Tuning a nanobody against an 8.6 kDa protein

The starting design was a 124-residue nanobody (VHH), set against an 8.6 kDa target that may be one domain of a larger protein. Nothing was measured in the lab: all structures and outcomes were computed.

Target sequence: MTKYLVEICTFHGPTRQRRWHRVHQGGSRVECQRWVEELVAVFPTEEEARRSFGLTRERARQVYRIRGVRA

Starting nanobody, numbered sequentially rather than by an antibody scheme: QVQLVESGGGLVQAGGSLRLSCAASGRGFRFYDMGWFRQAPGKEREFVAAINHSGGSTYYADSVKGRFTISRDNAKNTVYLQMNSLKPEDTAVYYCAAKIVGPLTGDEEDYGYWGQGTQVTVSS

Structure prediction before any mutation:
């Protein structure tokens, strides 16, 4: 059985190493893509998203990926 | 945008218990990691506890681990902090805070939404 993970990329430490963090798990890629679309829709503007996260100047990157994994 | 309102603060004797609530309004609560922070008079605000968006992971400051429990009810858009075995050192204004889903941290700078705070006073 394949499960699908939604992961977000953050940059970690003084070298800004890329780290992936699981934030959601779904039963299909389509469901996970819809979940990501709903998350993004919470923030209708780029300025609103940056203000809301406290990430405006240095941590404003949001990178999502969807990965299939075997159960 | 999410708006946060804390409640449940008050005066309690040392050794007692208190439960704080944080009601969230606005959209997208299920996409927020939530945290509790506190600030005693004359001190910097400090991290207390955090819970991820689904409630599956929690993280506690060492000073409260074993005594405080963070929880959430996404159907009610509410976060709770159960405080047991209270000490005078727990006296502070307690703040509910939210950040978009991601790594669960106690870093105040990661939290973009804040409530007004609720006073907790623990008497000897």
């Amino acid at each position: 059985m394949t499960k699908y993970l939604v992961e977000i990329c953050t940059f970690h430490g003084p070298t800004r190493q890329r780290r992936w963090h699981r934030v959601h798990q779904g039963g299909s890629r389509v469901e996970c893509q819809r979940w990501v679309e709903e998350l993004v829709a919470v923030f209708p503007t780029e300025e609103e998203a940056r203000r809301s996260f406290g990430l405006t100047r240095e941590r404003a990157r949001q990178v999502y990926r969807i990965r299939g994994v075997r159960a | 945008q999410v708006q946060l309102v804390e409640s449940g603060g008050g005066l309690v004797q040392a050794g007692g218990s208190l439960r704080l609530s944080c009601a969230a309004s606005g959209r997208g609560f299920r996409f927020y990691d939530m945290g509790w922070f506190r600030q005693a008079p004359g001190k910097e605000r400090e991290f207390v506890a955090a819970i991820n968006h689904s409630g599956g992971s929690t993280y506690y400051a060492d000073s409260v681990k074993g005594r405080f429990t963070i929880s959430r009810d996404n159907a009610k858009n509410t976060v709770y902090l159960q405080m047991n075995s209270l000490k005078p050192e727990d006296t502070a204004v307690y703040y509910c805070a939210a950040k978009i889903v991601g790594p669960l941290t106690g870093d105040e700078e990661d939290y973009g939404y804040w409530g007004q705070g609720t006073q907790v006073t623990v008497s000897s």

The nanobody sat across the target's helices and neighbouring strands. In CDR1, F31 lay against target W35, E38, L39 and V42, while Y32 met F43. R30 formed a salt bridge with target E38, and R27 hydrogen-bonded to the backbone of A41. In CDR2, H53 rested on target V23 and hydrogen-bonded to its backbone. In CDR3, I100 contacted target L39, F43 and F53, V101 contacted V23 and L39, and P103 reached T10 and H21. All changes below were made in the nanobody, each set on the best design so far.

Design 1. The F31→Y/V101→L/Y113→F variant was predicted to engage the target less strongly than the starting design did. No reliable pose emerged, so the new contacts were unknown. F31 and V101 had both leaned on target L39, and enlarging them together may have crowded that spot, but no single change could be blamed.

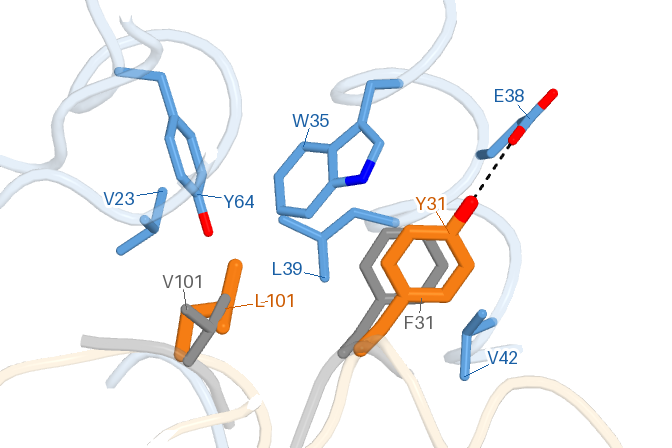
F31→Y and V101→L near target V23, W35, E38, L39, V42 and Y64, with old side chains in gray, new ones in orange and target residues in blue. Throughout, dashed lines are the polar contacts of just the one model drawn; the description keeps to bonds found in a majority of the models.

Design 2. For F31→R, predicted affinity was severely compromised, and the complex could not be modelled with confidence. The phenyl ring had covered target W35, L39 and V42. A flexible, charged arginine probably made a poor cover for that hydrophobic patch, even with the acidic E38 nearby.

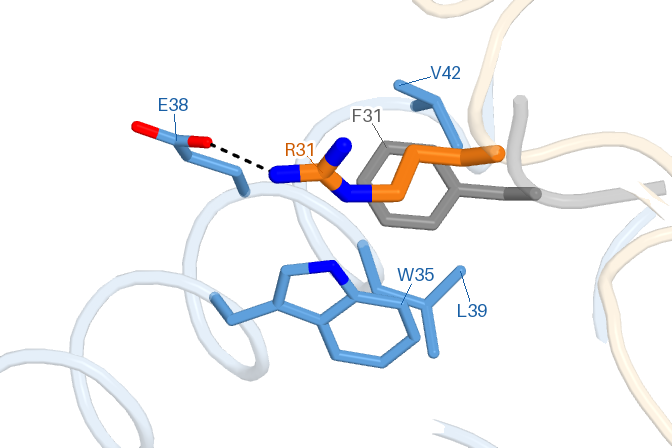
F31→R beside target W35, E38, L39 and V42.

Design 3. With R27→T/F31→V/Y113→T, predicted binding deteriorated sharply, leaving no trustworthy pose. The changes removed the arginine that bonded to target A41, the ring on the W35 patch and a tyrosine that grazed F43 and S52. Valine may have been too short for the patch, though its share of the loss was unknown.

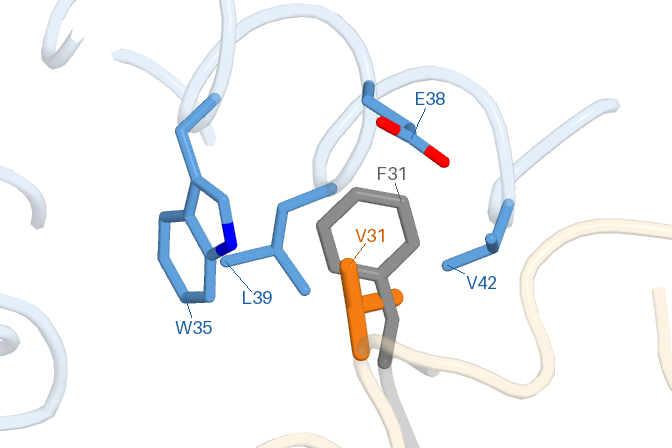
F31→V beside target W35, E38, L39 and V42.

Design 4. The G112→S variant was expected to bind about as strongly as the best design so far. This CDR3 glycine had made no lasting contact, and serine only brushed target R51 and S52, apparently too lightly to matter. The change was not kept.

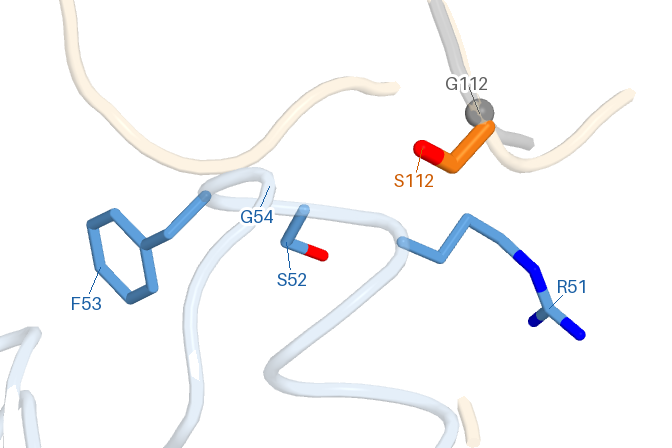
G112→S near target R51, S52, F53 and G54.

Design 5. Predicted affinity for Y113→F was essentially unaltered. Tyrosine had skimmed target F43 and S52, whereas phenylalanine skimmed only S52, and nanobody R27 picked up contact with target V42. The hydroxyl seemed to contribute little in this pose, and the starting design stayed in place.

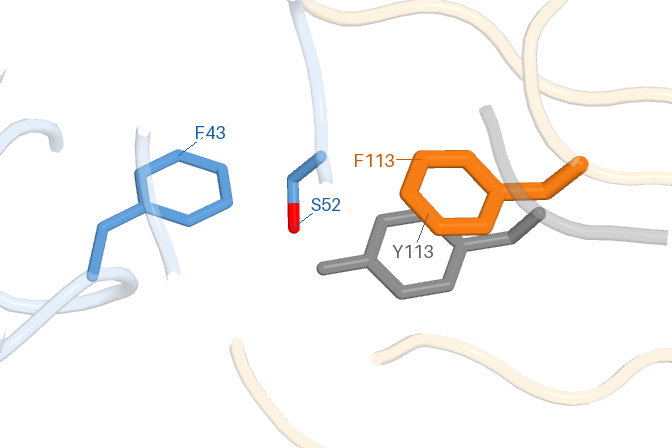
Y113→F near target F43 and S52.

Design 6. With Y32→I/P103→Q, computed binding held steady. Isoleucine kept only a faint touch on target F43, and glutamine retained H21 but lost T10. Meanwhile, nanobody Y113 settled against target R51. Small losses and gains may have cancelled, and neither change was carried forward.

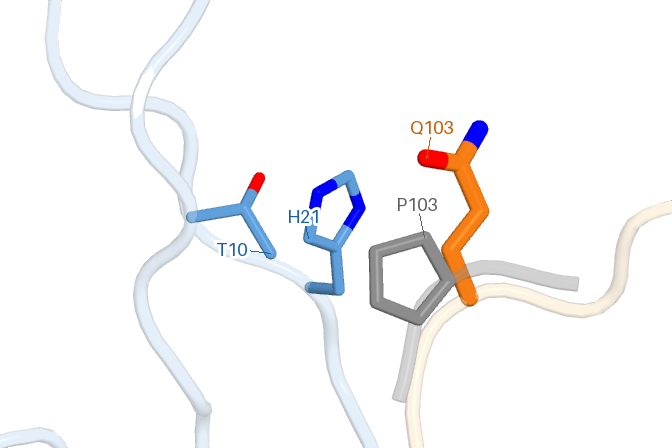
P103→Q near target T10 and H21.

Design 7. The Y32→G variant was predicted to engage the target less strongly than the best design so far, and its placement was uncertain. Glycine removed the side chain that met target F43 and probably loosened CDR1. Since isoleucine had been tolerated in design 6, the position seemed to need some bulk, though not necessarily a ring.

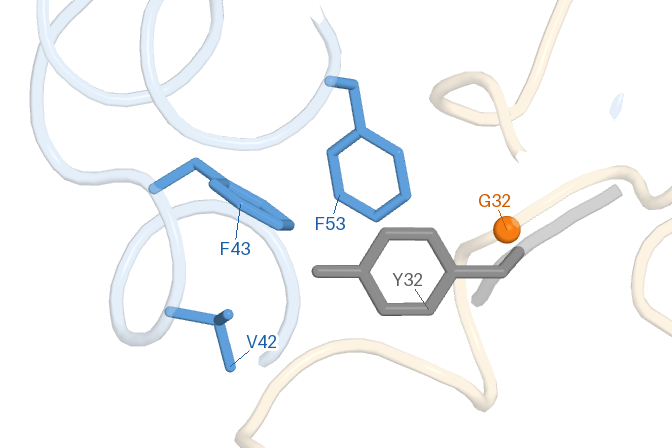
Y32→G near target V42, F43 and F53.

Design 8. For F31→D, predicted affinity fell steeply, with no dependable pose. Aspartate offered little surface to target W35, L39 and V42 and would have brought a negative charge close to E38. With arginine also disfavored, the site appeared to suit neither charge.

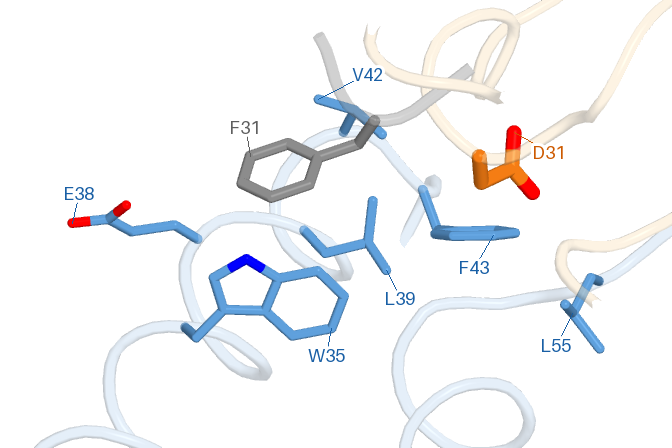
F31→D among target W35, E38, L39, V42, F43 and L55.

Design 9. With F31→L/G102→N/D110→E, modelled binding deteriorated badly, and no clear pose was found. In CDR3, G102 had only grazed target I8 and V23, and D110 had made no stable contact. Losing the well-seated ring at 31 was a plausible cause, although replacing a glycine could also have strained the loop.

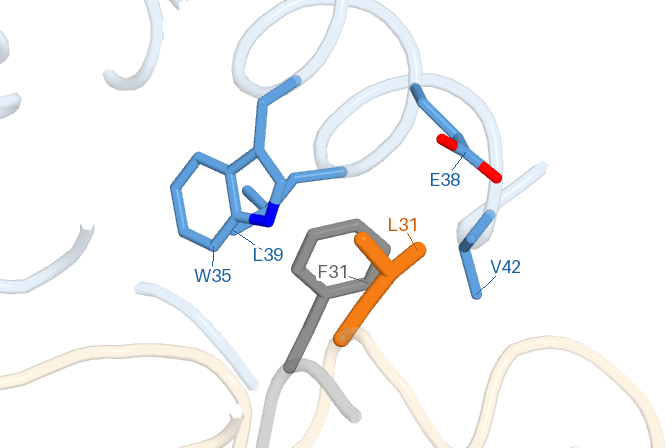
F31→L beside target W35, E38, L39 and V42.

Design 10. The Y113→L variant was expected to bind about as well as the best design so far. Leucine gave up the light touches on target F43 and S52 at no evident cost, again suggesting that 113 was peripheral in this pose. It was not retained.

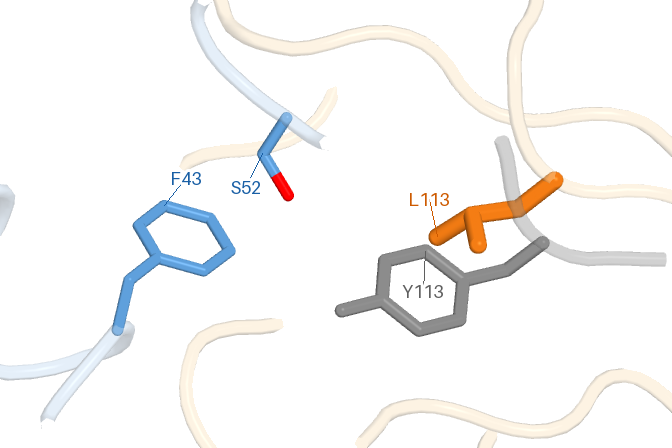
Y113→L near target F43 and S52.

Design 11. Predicted affinity for V101→P/G112→R was improved. Proline kept valine's contacts with target V23 and L39, added W35, and hydrogen-bonded through its backbone to Y64. Arginine reached the backbone of target R51 with a hydrogen bond that glycine had not made. Elsewhere, nanobody R27 bonded to the V42 backbone and formed a salt bridge with E48, while H53 shifted its packing from V23 to W35. Proline may have stiffened CDR3 while arginine anchored its far end, but their effects were not separated. This became the best design so far.

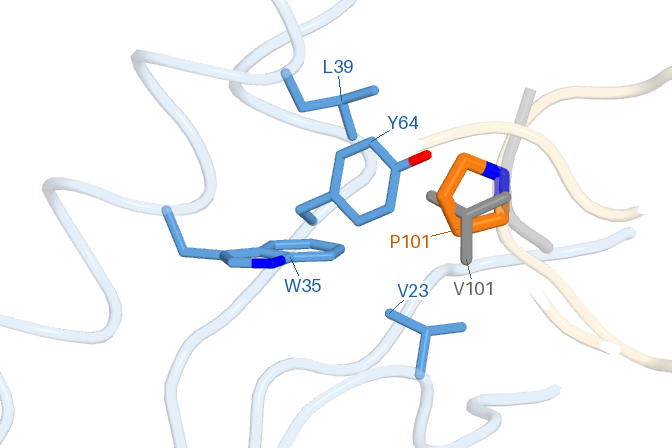
V101→P among target V23, W35, L39 and Y64.

Design 12. With G102→A/P103→Y/Y113→Q, predicted binding stayed level. Alanine made firmer contact with target I8, and tyrosine covered T10 and H21 as proline had. By now Y113 lay on target R51 and hydrogen-bonded to S52, and glutamine preserved only the bond. Nanobody I100 also lost target F43. The trade looked even, and design 11 remained the base.

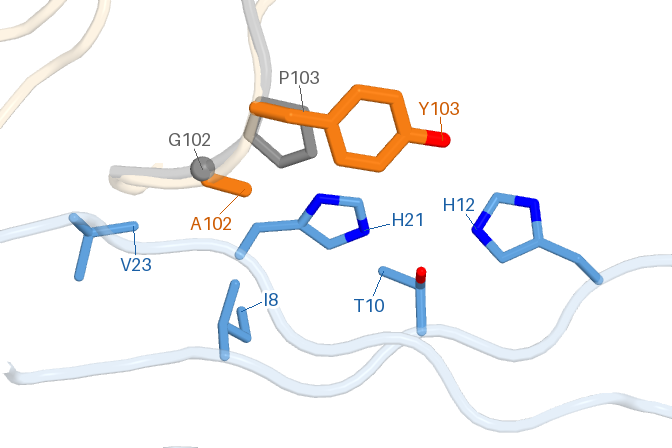
P103→Y and G102→A near target I8, T10, H12, H21 and V23.

Design 13. The R27→F/R30→H/F31→N variant was predicted to engage the target far less strongly than the best design so far, and yielded no credible pose. It removed the arginines that paired with target E48 and E38, along with the ring on the hydrophobic patch. Any of these CDR1 losses could have contributed.

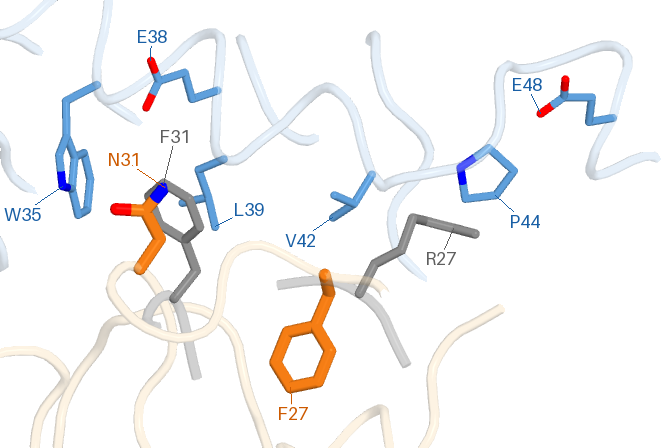
F31→N and R27→F near target W35, E38, L39, V42, P44 and E48.

Design 14. For P103→N, predicted affinity was compromised. Proline had rested on target T10 and H21, while asparagine kept only H21. Glutamine had also lost T10 in design 6, alongside another change and without a net penalty, so that contact did not fully explain the drop.

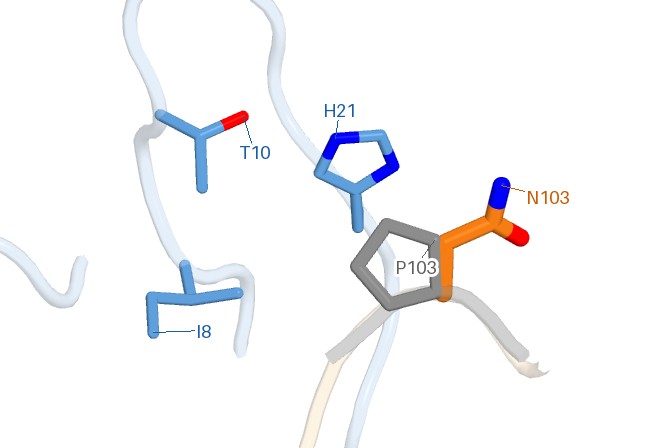
P103→N near target I8, T10 and H21.

Design 15. With F31→Y/I100→V/P103→N, predicted binding improved greatly. Tyrosine kept the ring's contacts with target W35, E38, L39 and V42 and added a hydrogen bond to E38. The smaller valine touched F43, S52 and F53, just as isoleucine had. Asparagine now hydrogen-bonded to target H21, and nanobody Y113 gained packing on S52. Both F31→Y and P103→N had appeared in weaker designs, so their value probably depended on the surrounding residues, and no one change could take the credit. All three were carried forward in the new best design so far.

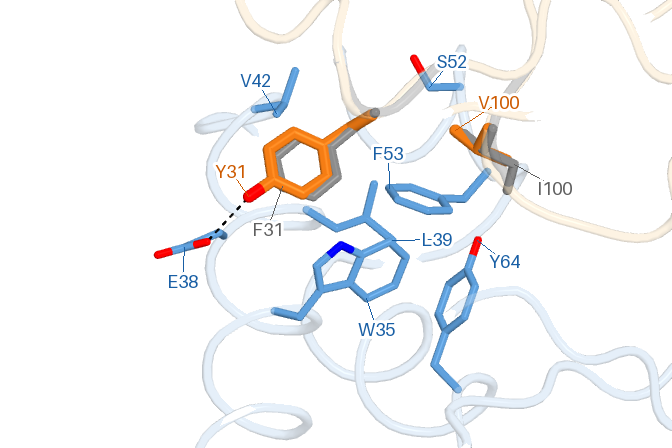
F31→Y and I100→V near target W35, E38, L39, V42, S52, F53 and Y64.

Design 16. The Y31→L variant was expected to bind much more weakly than the best design so far, and could not be placed reliably. Leucine lacked both the ring and the hydroxyl that bonded to target E38. Because it was the only change, it suggested that hydrophobicity alone was not enough and that the patch preferred a broad aromatic face.

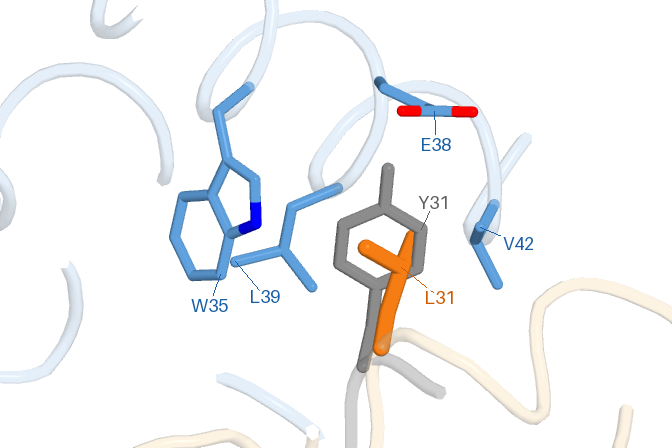
Y31→L beside target W35, E38, L39 and V42.

Design 17. Computed affinity for S54→N was about the same. Neither side chain at this CDR2 position held a contact with the target, so swapping one small polar residue for another probably left the interface alone. Serine stayed.

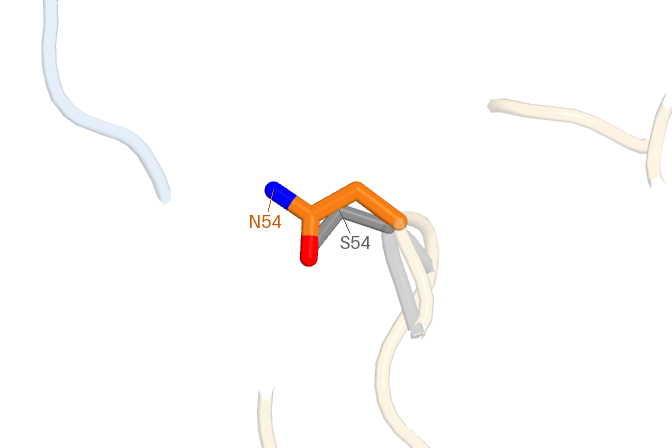
S54→N, with no target residue close enough to be drawn.

Design 18. With Y113→V, predicted binding deteriorated. Tyrosine had lain against target R51 and S52 and hydrogen-bonded to S52, whereas valine made no lasting contact. The nanobody's framework residue Q1 also lost its packing on target E48. Replacing Y113 had cost little in the starting pose, but it seemed to matter once the tyrosine was engaged. The change was dropped.

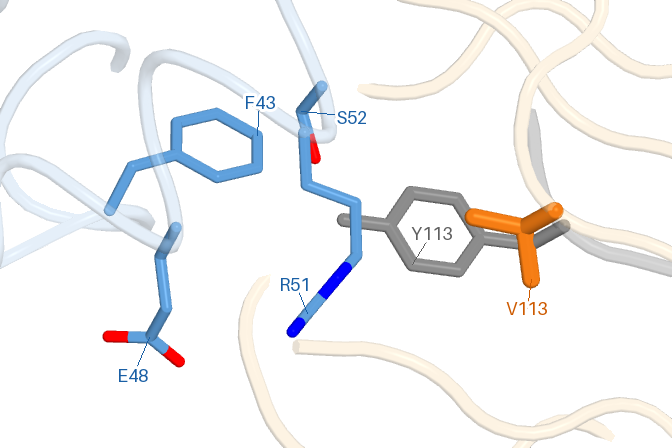
Y113→V near target F43, E48, R51 and S52.

Design 19. The H53→N variant was predicted to engage the target more strongly than the best design so far. Asparagine kept the hydrogen bond to the backbone of target V23 but gave up histidine's contact with W35, while nanobody P101 gained packing on target Y64. The smaller side chain may have let the loops seat more closely. The change was kept.

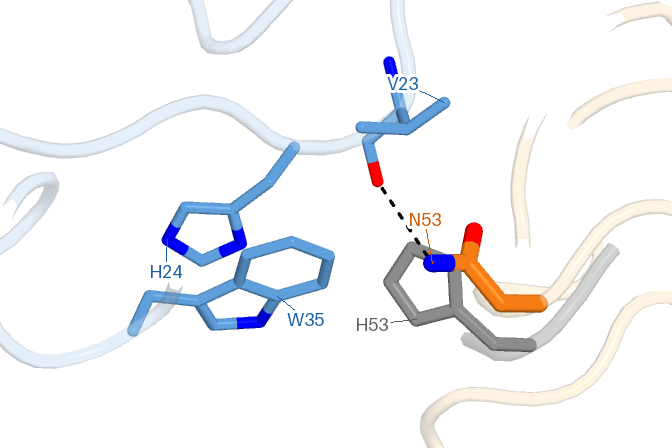
H53→N near target V23, H24 and W35.

Design 19 was the best overall, with a confidently modelled interface and predicted binding far better than at the start. It carried F31→Y/H53→N/I100→V/V101→P/P103→N/G112→R.

Final sequence: QVQLVESGGGLVQAGGSLRLSCAASGRGFRYYDMGWFRQAPGKEREFVAAINNSGGSTYYADSVKGRFTISRDNAKNTVYLQMNSLKPEDTAVYYCAAKVPGNLTGDEEDYRYWGQGTQVTVSS

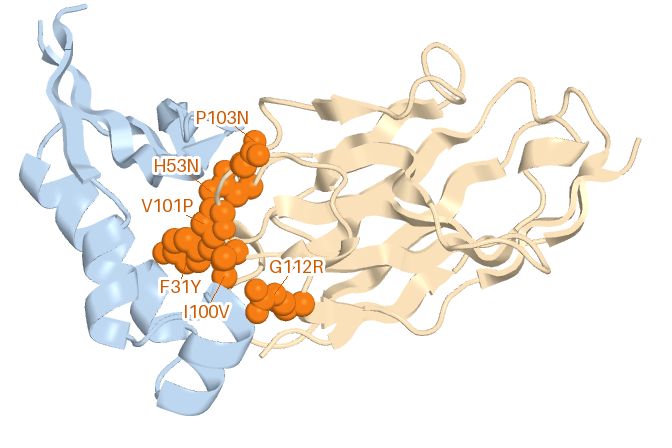
The whole final complex, with the target in pale blue, the nanobody in pale orange and side chains that differ from the start as orange spheres.

Above all, the predictions favored an aromatic ring at nanobody position 31, covering target W35, L39 and V42, with tyrosine also able to bond to E38. Beside it, they favored some bulk at 32 against target F43, and compact hydrophobic residues in CDR3: valine at 100 on F43 and F53, and proline at 101 on V23, L39 and Y64.

Around this core, the favored design placed polar partners. Nanobody R30 paired with target E38, R27 bonded to the V42 backbone, and Q1 bonded to E48 and R51. A small amide at 53 met the V23 backbone, arginine at 112 reached the R51 backbone, and a hydrogen-bonding side chain at 113 met S52. Asparagine at 103, facing H21, was favored only in combination with other changes.

The predictions argued against charged or aliphatic side chains at 31, glycine at 32, and a short nonpolar residue at 113 once that position had engaged the target.